# Designing a minibinder for a heptose bisphosphate phosphatase

The target is D,D-heptose 1,7-bisphosphate phosphatase from Acidithrix, possibly a single domain of it. Its site is an exposed strand edge flanked by helices and loops.

Target sequence: MRAIFLDRDGVLIDNVVRSDQTVGSPRSRADVIINPLSVQFVESLRQLSYSVVVVTNQPDIARHLLSLNELLGINSLIANRIPGIESIATCIHDKDDGCTCRKPLPGMLTKAAKRLGIDLNQSWMIGDRSSDIEAGAACGVRSICVPSLLSHSRPRRTCESHYPHFQADDLIDALRIITANSI

Starting binder, 73 residues: MRLVAIRVYPGPDPSAPDEVEVELEQPRPGGPPLRLVFSQLEPRDPAERDEGRPVLDDPDLAARIERAIEAAA

The binder's third strand pairs with target Ile88 and Thr90, between the helices bearing target Leu72 and Arg115. Structures and outcomes alike are computed, with no assay behind them. Each variant is compared with the reference, the best design so far.

## The rim and the hydrophobic contacts

The first variant combines P32R and A68S. Binder Pro32, in a loop, rests against target Arg46 and Glu86, while helical Ala68 touches target Asn69 and hydrogen-bonds through its backbone to target Arg29. The predicted effect on binding is an improvement, and this variant becomes the reference. Arg32 forms a salt bridge with target Glu86, Ser68 hydrogen-bonds to the backbone of target Asn69, and binder Glu19 switches its salt bridge from target Arg115 to Lys111. Either mutation could be responsible.

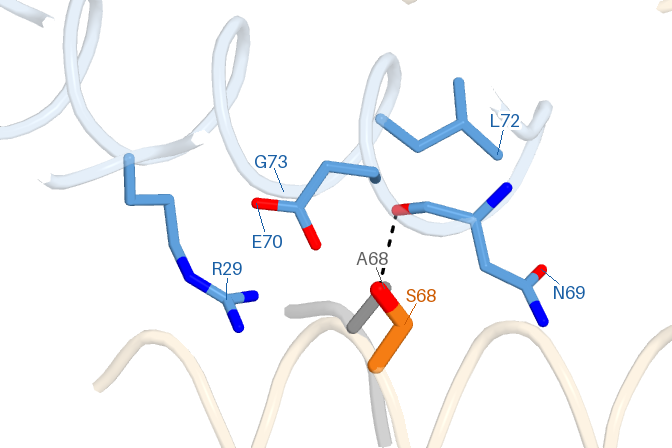
A68S near target Arg29 and Asn69, with the old side chain gray, the new one orange and target residues blue. Here and below, any dashes link polar atoms that lie close in one sampled model; the text counts only contacts that most of the models share.

Next come E19K, L41V and I65N. Binder Glu19 pairs with target Lys111, Leu41 contacts target Ala62, Ile92 and His93, and helical Ile65 meets target Leu72. Predicted affinity is severely compromised. No reliable complex emerges, perhaps because a charge is reversed beside a lysine while two hydrophobic contacts are weakened.

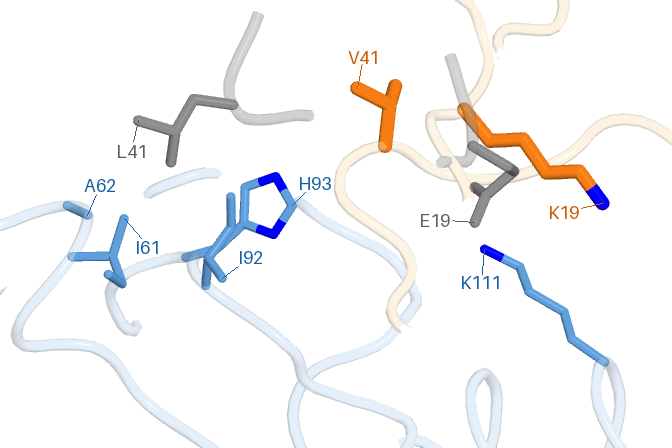
L41V and E19K overlaid on the reference pose, with target Ile92, His93 and Lys111.

E21I, L36A and I65F alter binder Glu21, which has no consistent partner, Leu36, which lies against target Leu72, Asn75 and Ile88, and Ile65, on target Leu72. The trio is expected to weaken binding greatly. The binder finds no dependable placement; Ala36 may leave a gap, but the causes cannot be separated.

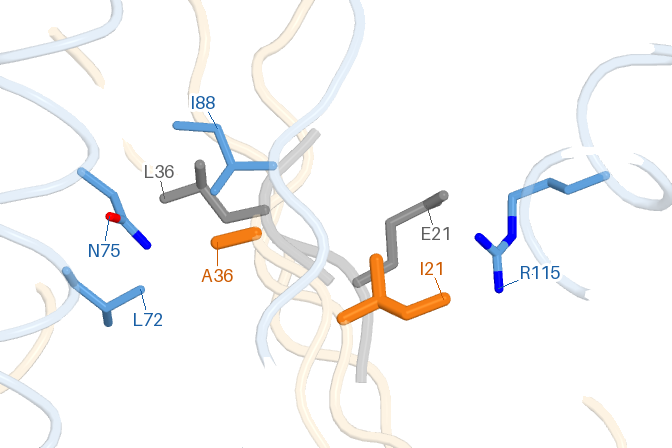
L36A and E21I with target Leu72, Asn75, Ile88 and Arg115.

## The paired strand and its neighbors

V37I changes a binder residue whose backbone hydrogen-bonds to target Ile88 and Thr90. The variant is predicted to enhance affinity and becomes the reference. Ile37 keeps both bonds and reaches target Ala89 and Arg115, and the binder shifts its pose. Isoleucine retains the beta branching that suits strands, and its extra carbon probably fills spare room.

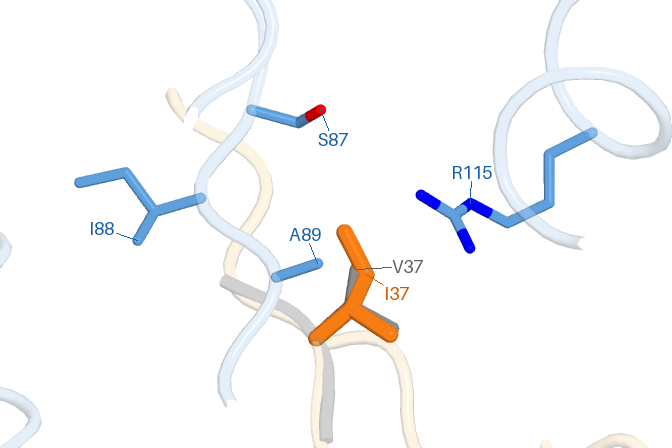
V37I beside target Ile88, Ala89 and Arg115.

E21D and L36V shorten binder Glu21, now salt-bridged to target Arg115, and Leu36, which contacts target Leu72 and Ile88. They leave a much weaker predicted binder. Asp21 pairs with target Lys111 instead, and Val36 only grazes its partners. Both positions may need their reach.

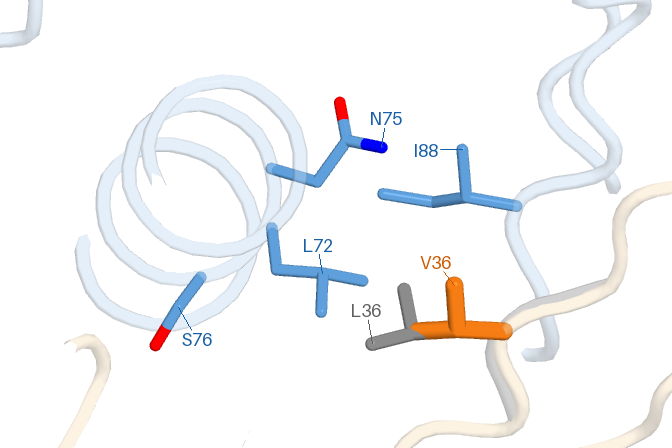
L36V among target Leu72, Asn75, Ser76 and Ile88.

Q26N trims a residue on the binder's second strand that hydrogen-bonds to target Ser76. Against the reference, it likely loses on binding by a wide margin. No trustworthy pose results. Asparagine may fall short of the serine or suit the strand less well, though one hydrogen bond hardly explains so large a change.

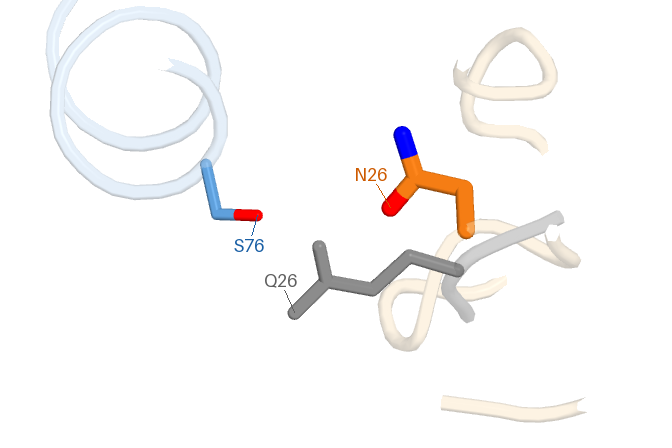
Q26N overlaid on the reference pose, near target Ser76.

E21I, F38L and S39L replace the binder's partner for target Arg115, its aromatic ring on target Leu68 and Ile92, and a serine whose backbone bonds to target His93. The computed effect on binding is a large reduction. The complex is too uncertain to read, and lost charge, reduced packing or crowding could each contribute.

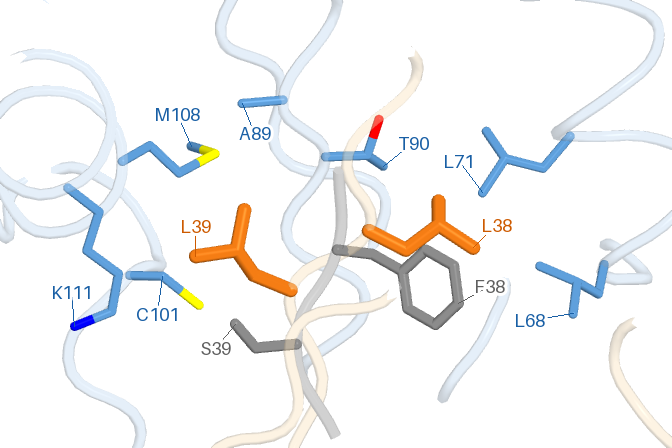
S39L and F38L with target Leu68, Thr90 and Cys101.

Another variant carries E19N, L34F and A73V. Binder Glu19 now touches target Cys99, hydrogen-bonds to Thr100 and pairs with Lys111; binder Leu34 sits on target Ala79, and terminal Ala73 brushes target Asn69. Modelled affinity is heavily compromised. Asn19 keeps only a bond to the backbone of target Thr100, Phe34 adds target Ser76, and Val73 has no steady contact. Dismantling the Glu19 network is a plausible, unproven cause.

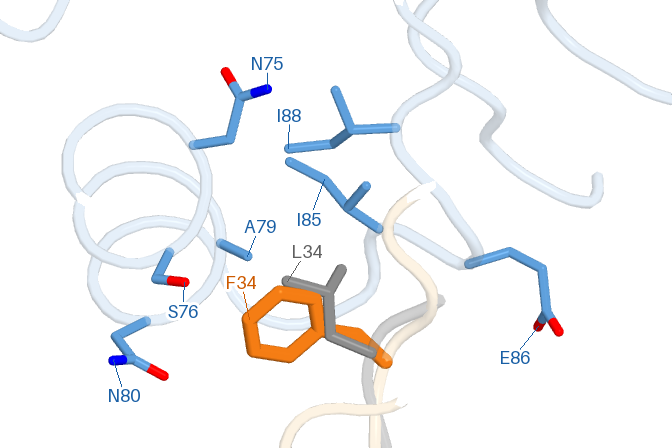
L34F near target Ser76, Ala79 and Ile88.

## The charged flanks

M1N, R7Y and R32Y remove binder Met1 from target Leu72, and two binder arginines from beside like charges: Arg7 at target Arg115, and Arg32, now near target Arg46. The combination is expected to weaken binding sharply. No credible pose forms, so any relief of repulsion apparently fails to offset other costs.

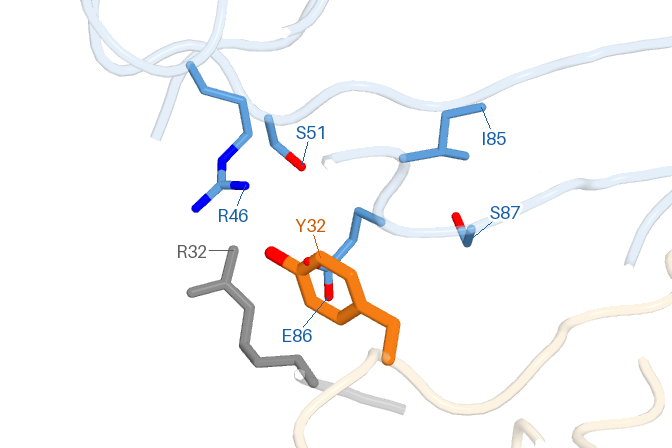
R32Y overlaid on the reference pose, with target Arg46 and Glu86.

R32Y alone isolates the binder arginine near target Arg46. This variant is predicted to lower affinity, though less than the triple. Tyr32 makes only glancing contact with that arginine. The contacts do not explain the decline, but they caution against assuming that removing a nearby like charge helps.

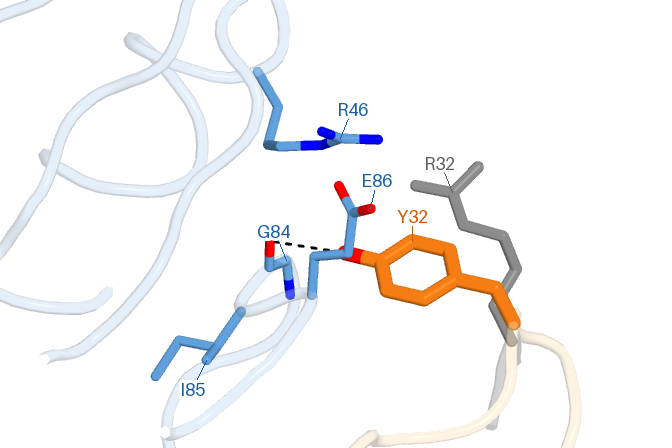
R32Y near target Arg46 and Glu86.

E19I, I37R and A72N alter the binder's Glu19 network at target Thr100 and Lys111, its Ile37 contact with target Ala89 and Arg115, and Ala72, which rests on target Ser67 and Leu68. The result is a far weaker predicted binder, without a reliable placement. Isoleucine cannot supply glutamate's polar bonds, and Arg37 would probably bring positive charge close to target Arg115.

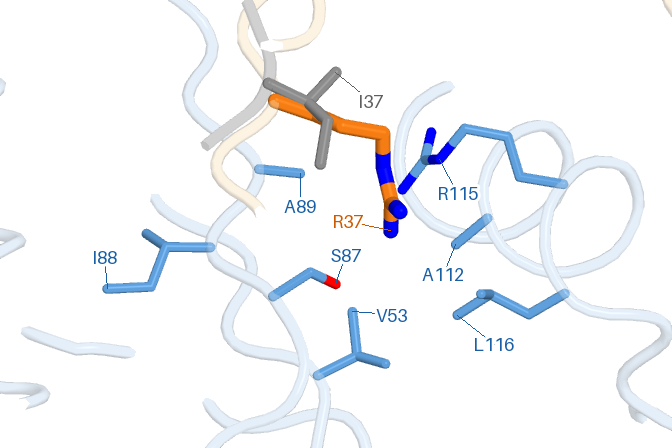
I37R overlaid on the reference pose, with target Ala89 and Arg115.

Y9F removes the hydroxyl from a first-strand binder tyrosine lying against target Lys111. It likely ties with the reference on binding and is not carried forward. Phe9 keeps the contact, suggesting that the hydroxyl adds little.

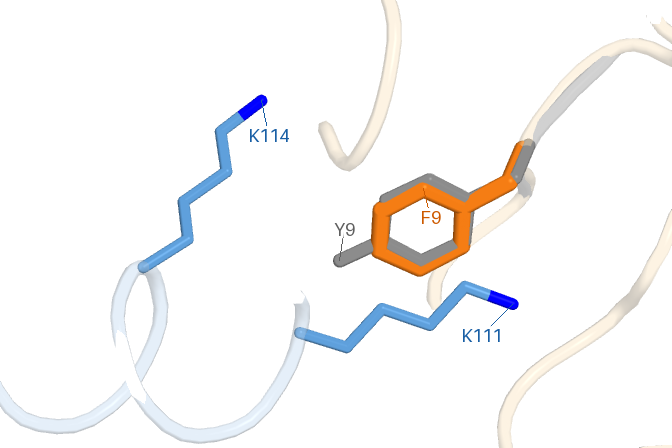
Y9F beside target Lys111 and Lys114.

## The histidine loop and the helix face

L41V shortens the binder leucine that now nestles against target His93, Asp97 and Cys99. Its predicted effect on binding is a large reduction. No dependable complex forms, probably because valine cannot reach into this loop. This mutation alone could account for the earlier result with E19K and I65N.

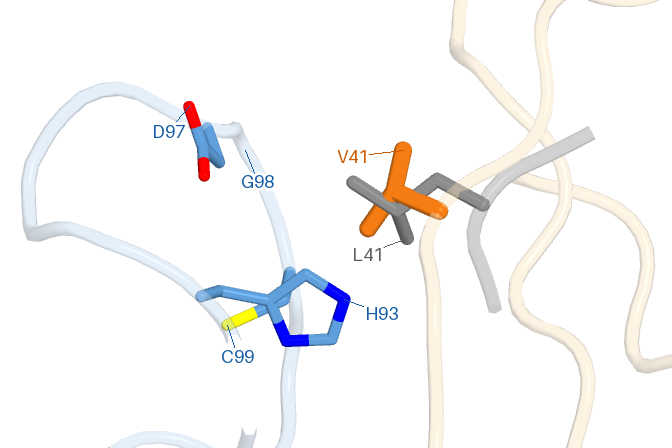
L41V with target His93, Asp97 and Cys99.

L36Q arrives with D50E and E70A. Binder Leu36 contacts target Leu72 and Ile88, while binder Asp50 and Glu70 have no regular partners. Predicted affinity is improved, making this the reference. Gln36 lies against target Leu72 and Asn75, hydrogen-bonding to the former's backbone and to the latter, although binder Arg35 loses a backbone bond to target Glu86. Unlike alanine or valine, glutamine offers both length and a polar tip. It is the likeliest contributor, since Glu50 and Ala70 stay clear of the target, but it is not isolated.

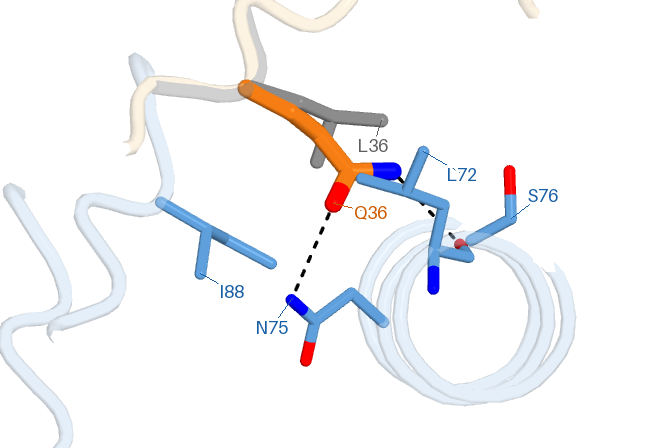
L36Q among target Leu72, Asn75, Ser76 and Ile88.

L24V shrinks a second-strand binder residue that touches target Leu72. It is expected to improve binding and is kept. Val24 has no steady target contact, and binder Gln26 loses its bond to target Ser76, so that bond appears dispensable. Binder Ile69 gains a backbone hydrogen bond with target Asn69. The smaller side chain may let the binder's helix settle differently.

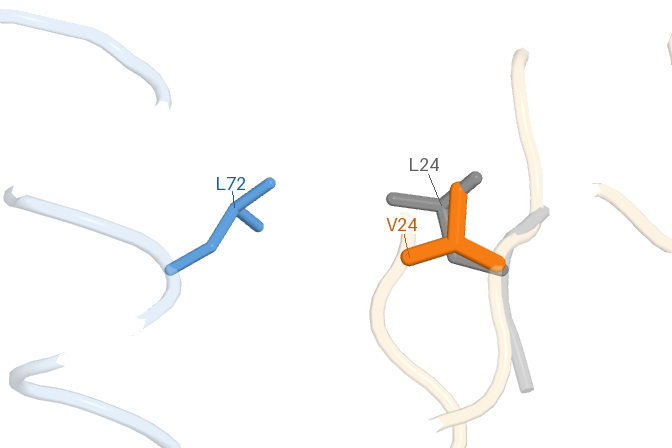
L24V near target Leu72.

## The assembled interface

This last variant is the overall best, carrying L24V, P32R, L36Q, V37I, D50E, A68S and E70A. It is predicted to bind far better than the start, with a confidently modelled interface.

Final binder: MRLVAIRVYPGPDPSAPDEVEVEVEQPRPGGRPLRQIFSQLEPRDPAEREEGRPVLDDPDLAARIERSIAAAA

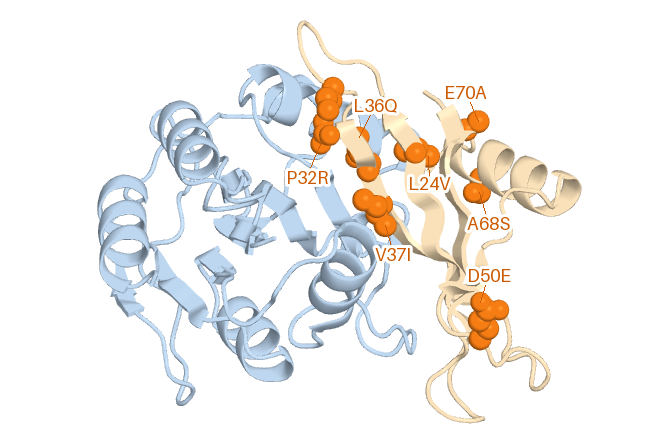
The final complex, with the target pale blue, the binder pale orange and side chains that differ from the start as orange spheres.

The predictions favor a binder strand paired with target Ile88 and Thr90. Along it, they favor isoleucine at binder position 37 against target Ala89 and Arg115, and leucine at 41 against the target's His93 loop. Binder position 36 appears to need length, with glutamine's amide suiting target Asn75, while binder Phe38 covers target Leu68, Leu72 and Ile92.

On the flank, they favor glutamates at binder positions 19 and 21, facing target Lys111 and Arg115, though the evidence comes from combined mutations. Either tyrosine or phenylalanine serves at binder position 9, and valine is preferred to leucine at 24. The binder mutations to avoid are L41V, Q26N and R32Y and, less certainly, short side chains at 36, arginine at 37 and loss of either glutamate.